# Designing a minibinder for a bacterial SHSP domain-containing protein

Target, a bacterial SHSP domain-containing protein: MTNNDSKQLQTSEGDWLEEYEGQLAIDAFQSNDAVIVKAPIAGVRPEDLEISITDEVVSIKGERREASEIEKENYFCQECYWGSFSRSYLLPVAVDAEKADASLKNGILTIAIPKLEKTKTRILKVKAGE

Starting minibinder: GRRIRRIIKRLIRLILALLKGAENIELAILRELRRAAEENEDDDEEYEYYMGLSRRVNQIFNPIRRFGMRIVVRLQAILRQ

Here is the predicted structure of the unmutated complex.
């Protein structure tokens, strides 16, 4: 076995190299009542998704399975990522992770996480100096 | 051949490891910025300053993530040929 790519830090953690996942692209934004995370995940089945949410972090893990076994010589273009992917994102405001909801529609994963009461009631500041 | 394919597989894994490291760094920075924002919840100007910085952190890391993944996809395509 030839390992010329590193005699450095990566070699000391050899098994983690075999378990790394692709990076999932996401959008994260807020509404009045919730933090919303959206991710285009076309070709991913719900049973191949794992979503975990804590008070601080939303983590999405899954696998985009390549459905067809096309002979290599028959490809003209291959630009899609197939395989395992993940993404973690730090929640910018306080949320109620227990009430989070996730749905997959039209190949888009949407995670909605309600904000905690104090973040829901944020009121615009009244006129300064009046 | 077989040696070249092994090298390409290792390059893919290395790039993905580097992207995961970058993600962990991004998370750590965002965590510190959130703490700073929370410490200034009663000062709208300071709070928004830190929340604004958090948005800019993504602007720095997102291009790195996207570029690295484009390289990974290209290398995967080579392996399948």

All structures and binding outcomes here are computed predictions, and none has been measured.

## Along the binder's two helices

Problem: Round 1 changes Asp44 to Glu and Ala77 to Arg, both in the binder's second helix. How does the design fare?

Solution: It ranks worse, so the starting sequence remains the working design. Ala77 rests against the target's Gln78, while Asp44 has no stable contact. The variant cannot be placed confidently on the target, so contacts offer no explanation.

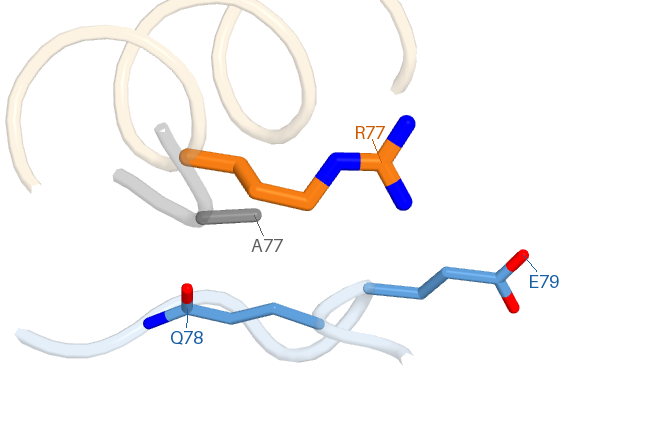
Ala77 to Arg beside the target's Gln78 and Glu79, with the old side chain gray, the new one orange and target residues blue. In every panel, a dashed line is a polar contact in that particular model; some don't hold up in repeat predictions, and the text doesn't count them.

Problem: What does Met51 to Gln, in the second helix, do in round 2?

Solution: Predicted affinity hardly moves, and Met51 stays. Methionine only grazes the target's Pro92, and glutamine grazes Pro92 and Val93, probably too lightly for polarity to matter.

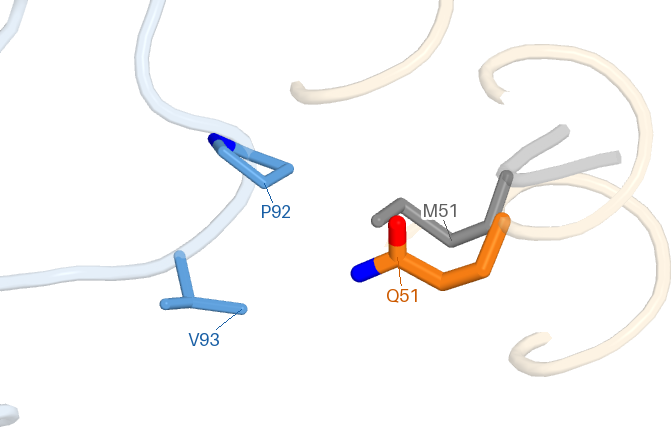
Met51 to Gln near the target's Pro92 and Val93.

Problem: Round 3 tries Ala17 to Met in the first helix. What follows?

Solution: The design ranks about the same, and Ala17 stays. Neither side chain holds a contact with the target, so the added hydrophobic bulk appears to go unused.

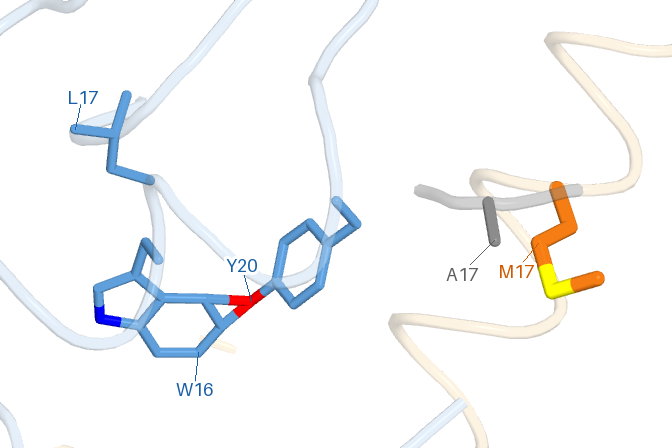
Ala17 to Met with the target's Trp16, Leu17 and Tyr20.

Problem: How does Arg5 to Leu, early in the first helix, perform in round 4?

Solution: Predicted binding is essentially unchanged, and Arg5 stays. Leucine removes a positive charge near the target's Lys72 but makes no lasting contact. Any repulsion there seems to cost little.

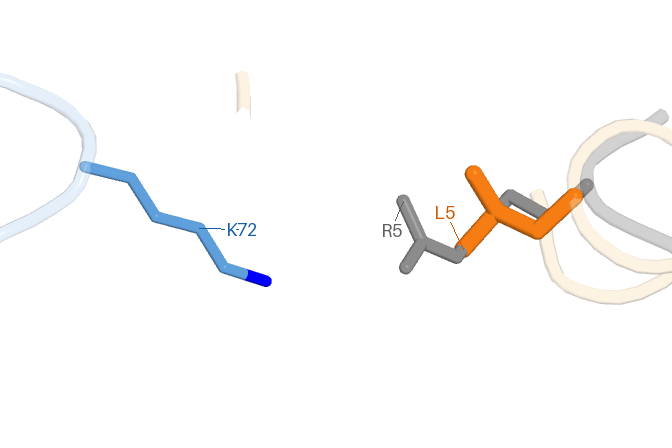
Arg5 to Leu near the target's Lys72.

## Around the target's aromatic residues

Problem: Round 5 pairs Arg13 to Trp with Arg34 to Lys in the first helix. What happens?

Solution: The pair is predicted to strengthen binding and enters the working design. Arg13 only brushes the target's Glu18, whereas tryptophan lies against its Trp16 and Leu17. Lys34 gives up arginine's salt bridge to the target's Glu56 but keeps the packing on Leu90 and Pro92 and the hydrogen bond to Leu91's backbone. The new hydrophobic contact is a plausible cause, though neither substitution is tested alone.

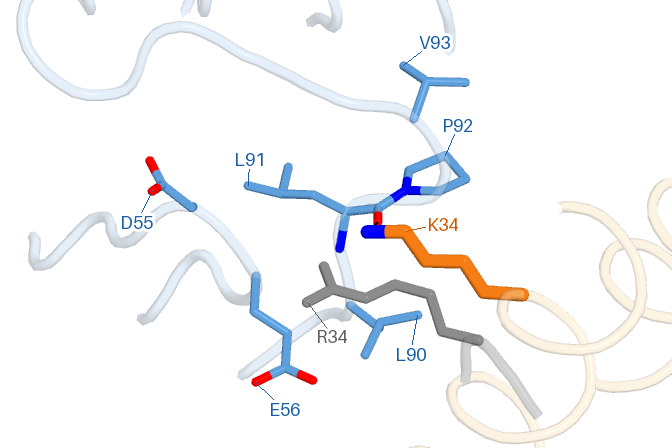
Arg34 to Lys among the target's Glu56, Leu90, Leu91 and Pro92.

Problem: What comes of Leu16 to Ala, in the first helix, in round 6?

Solution: Predicted affinity increases, and Ala16 is kept. Leucine contacts the target's Tyr20 and Glu21, and alanine only Tyr20. Meanwhile, the binder's Gln76 gains a hydrogen bond to that tyrosine, and its Glu23 settles against the target's Arg87. The smaller side chain may let the surfaces fit more closely.

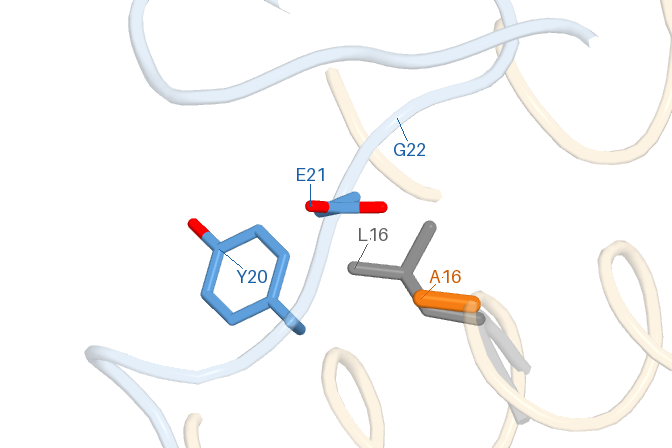
Leu16 to Ala beside the target's Tyr20, Glu21 and Gly22.

Problem: Round 7 makes Glu46 to Leu and Val72 to Ile in the second helix. How do they rank?

Solution: They rank better, and both carry forward. Position 46 has no stable target contact either way. Isoleucine, like valine, sits against the target's Tyr81, and the binder's Lys9 gains a salt bridge to the target's Glu18. The extra carbon may fit the ring more snugly, but the two substitutions cannot be separated.

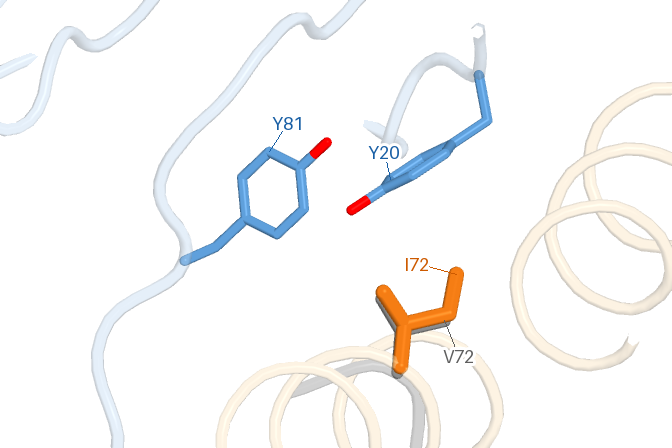
Val72 to Ile with the target's Tyr20 and Tyr81.

## Near the target's acidic residues

Problem: Round 8 combines Arg31 to Lys in the first helix with Ala77 to Glu in the second. What is the result?

Solution: The variant is predicted to bind worse and is set aside. Lys31 retains arginine's contact with the target's Leu90 but loses its salt bridge to Glu56, perhaps through shorter reach. Glu77 meets the target's Gln78 as alanine does, and the binder's Lys9 loses its salt bridge. Either substitution could be responsible.

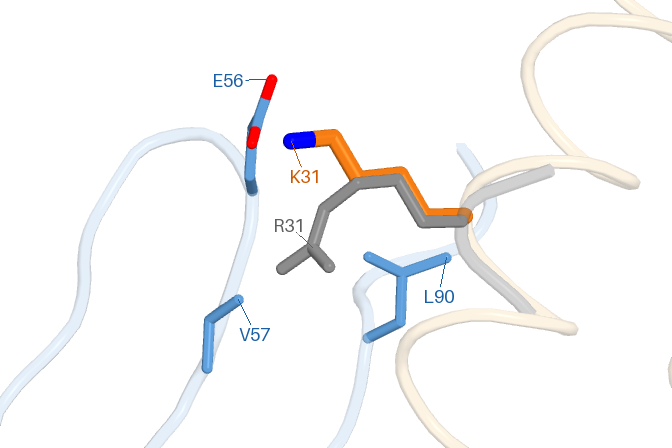
Arg31 to Lys near the target's Glu56, Val57 and Leu90.

Problem: What is the effect of Arg10 to Asn, in the first helix, in round 9?

Solution: The ranking holds level, and Arg10 stays. Arginine has no stable contact here, and asparagine just skims the target's Glu18. The binder's Lys9 again loses its salt bridge, which suggests that this pairing is dispensable.

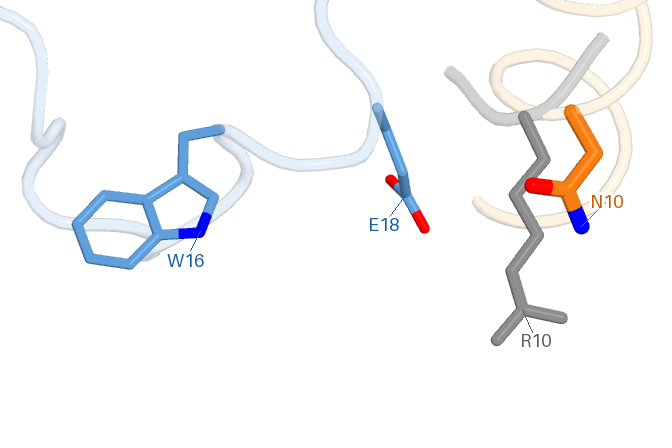
Arg10 to Asn near the target's Trp16 and Glu18.

Problem: Round 10 makes Glu41 to Tyr in the connecting loop and Val73 to Ile in the second helix. What do they do?

Solution: Predicted affinity stays about the same, and neither is kept. Unlike glutamate, Tyr41 reaches the target, hydrogen bonding to Lys118's backbone and contacting Arg122. Ile73 covers the target's Glu79, Cys80 and Tyr81, just as valine does. The contacts do not explain why these additions bring no gain.

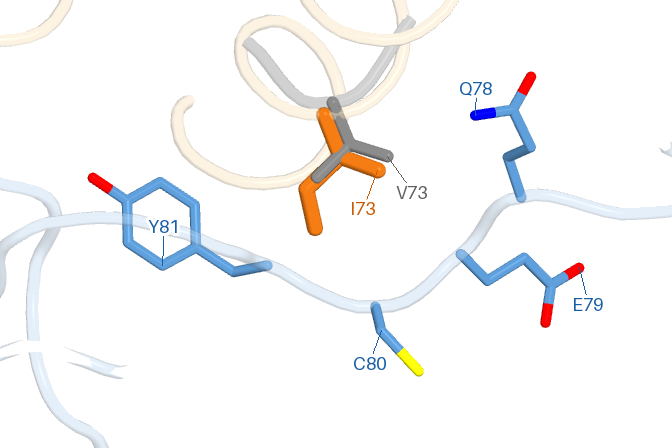
Val73 to Ile beside the target's Glu79, Cys80 and Tyr81.

## The target's Leu90 and Tyr81 patches

Problem: How do Arg10 to Gly and Leu27 to Tyr, both in the first helix, fare in round 11?

Solution: Predicted affinity decreases sharply, and both are dropped. Leu27 spans the target's Ser88, Tyr89 and Leu90, while tyrosine keeps only Leu90. The binder's Leu30 also loses its hold on Tyr89 and Leu90, so the ring may be too bulky. Gly10, which scarcely reaches the target's Leu17, could also destabilize the helix.

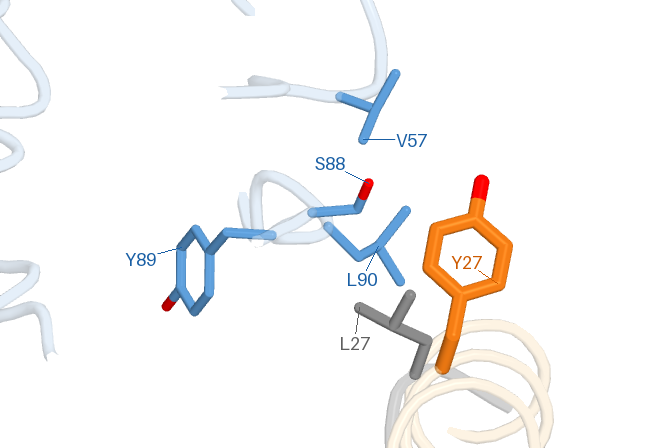
Leu27 to Tyr against the target's Ser88, Tyr89 and Leu90.

Problem: Round 12 returns Trp13 to Arg and Lys34 to Arg. What happens in this newer background?

Solution: The reversal ranks worse, so Trp13 and Lys34 remain. Arg13 meets the target's Tyr20 in place of tryptophan's contact with Leu17. Arg34 matches lysine's contacts without recovering the salt bridge to the target's Glu56. This agrees with round 5 and hints at position 13, without isolating it.

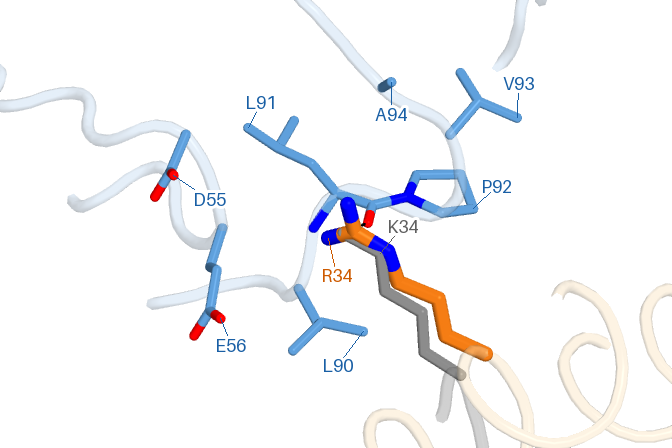
Lys34 to Arg near the target's Glu56, Leu90, Leu91 and Pro92.

Problem: What follows from Leu30 to Pro in the first helix and Ala77 to Lys in the second, in round 13?

Solution: The design is predicted to bind far worse, and neither is kept. Leucine lies on the target's Tyr89 and Leu90, but proline hardly reaches Leu90, and the binder's Lys34 loses that contact too. Lys77 still meets the target's Gln78. Proline lacks the backbone hydrogen a helix needs, making it the likelier cause.

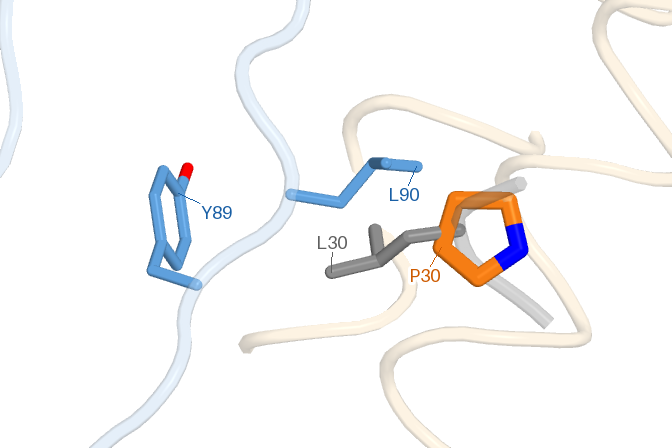
Leu30 to Pro beside the target's Tyr89 and Leu90.

Problem: Round 14 makes Ile72 to Pro and Val73 to Ile in the second helix. How does that turn out?

Solution: It ranks far worse and is discarded. Both original residues press on the target's Tyr81, but the variant has no reliable modelled placement. Since Ile73 appears tolerated in round 10, proline probably disrupts this stretch of helix.

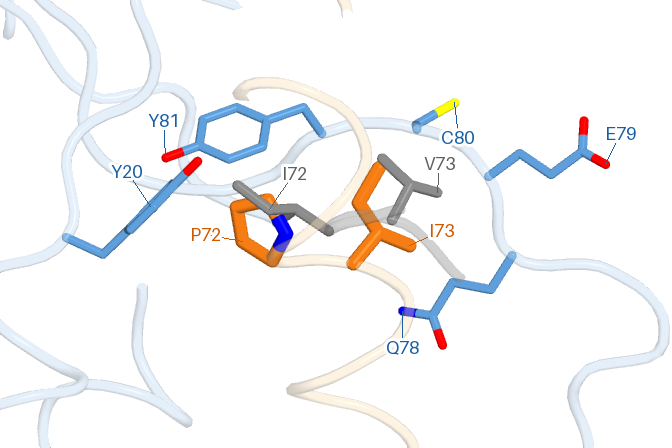
Ile72 to Pro and Val73 to Ile with the target's Tyr20, Glu79, Cys80 and Tyr81.

## Around the target's Gln23 and Arg87

Problem: What do Ser54 to Met and Arg65 to Tyr, in the second helix, do in round 15?

Solution: The variant is predicted to bind better and becomes the working design. Methionine reaches the target's Pro92, which serine does not. Tyr65 gives up arginine's hydrogen bond to the target's Gln23 but still packs against Gln23 and Arg87, without placing a positive charge beside Arg87. The binder's Glu23 now forms a salt bridge with Arg87, and its Lys20 hydrogen bonds to the target's Ser86. Better packing and less repulsion may both contribute.

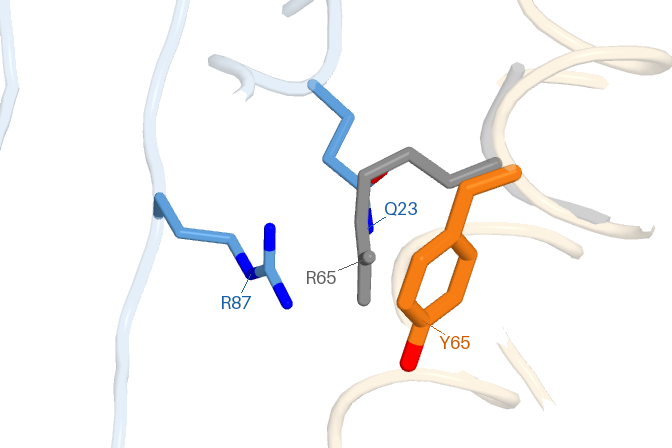
Arg65 to Tyr beside the target's Gln23 and Arg87.

Problem: Round 16 makes Glu23 to Gln and Glu38 to Phe in the first helix. What is the outcome?

Solution: These are predicted to weaken binding greatly, and both glutamates stay. Glutamine keeps the hydrogen bond to the backbone of the target's Ser88 but cannot form the salt bridge with Arg87. The binder's Lys20 also loses its hydrogen bond. Position 38 has no stable contact either way, so the lost charge at 23 is the likelier explanation.

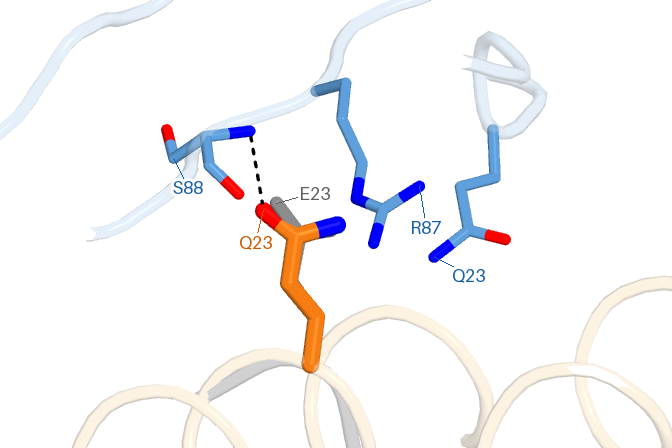
The binder's Glu23 to Gln near the target's Gln23, Arg87 and Ser88.

Problem: How do Met69 to Lys and Gln76 to Thr, in the second helix, perform in round 17?

Solution: Predicted affinity decreases steeply, and neither is adopted. Lysine trades methionine's packing on the target's Gly22, Gln23 and Tyr81 for a hydrogen bond to Gln23. Threonine seems too short to replace glutamine, losing contact with the target's Tyr81 and the hydrogen bonds to Tyr20 and Trp82's backbone. The binder's Glu23 also loses its salt bridge. Either substitution could account for the decline.

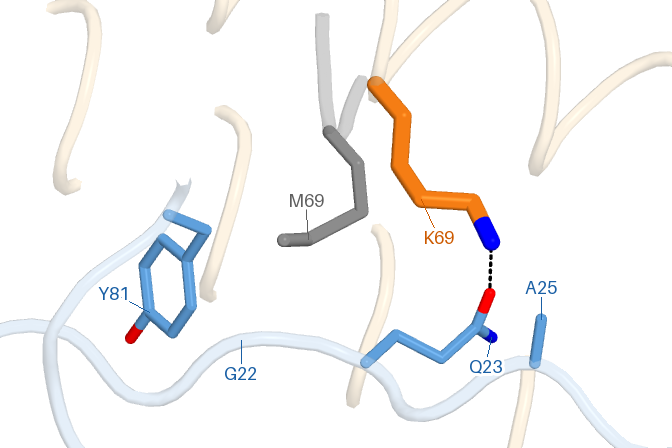
Met69 to Lys near the target's Gly22, Gln23 and Tyr81.

## What this target wants from a binder

The best design comes from round 15 and carries Arg13 to Trp, Leu16 to Ala, Arg34 to Lys, Glu46 to Leu, Ser54 to Met, Arg65 to Tyr and Val72 to Ile. It ranks far better than the start, with a confidently predicted interface.

Final sequence: GRRIRRIIKRLIWLIAALLKGAENIELAILRELKRAAEENEDDDELYEYYMGLMRRVNQIFNPIYRFGMRIIVRLQAILRQ

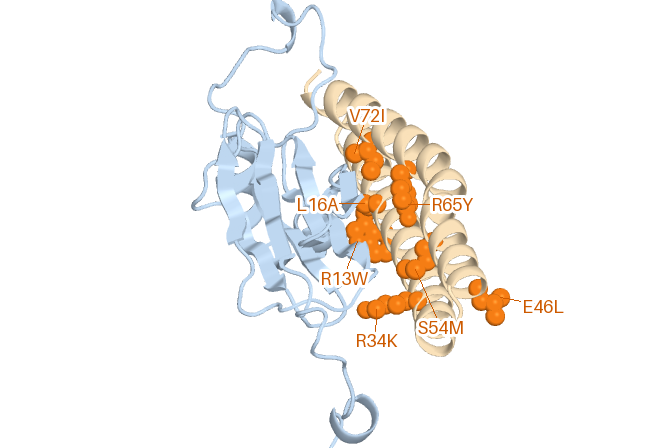
The final complex, with the target pale blue, the binder pale orange and side chains that differ from the start as orange spheres.

The predictions favor hydrophobic packing from both helices, though most evidence comes from paired substitutions. The binder's Leu27 and Leu30 cover the target's Tyr89 and Leu90, with Lys34 and Met54 reaching Pro92. Its Met69, Ile72 and Val73 surround the target's Tyr81. An aromatic residue at 13 suits the target's Trp16, and a small one at 16 suits Tyr20.

Among polar contacts, the predictions favor an acidic Glu23 and a neutral Tyr65 beside the target's Arg87, Arg31 reaching the target's Glu56, and Gln76 hydrogen bonding to its Tyr20 and Trp82.

They argue against proline in the contacting helices, a bulky ring at 27, a charge at 69, a short side chain at 76 and removing the charge at 23. Charged replacements for Ala77 appear only in designs that rank worse, but are never tested alone.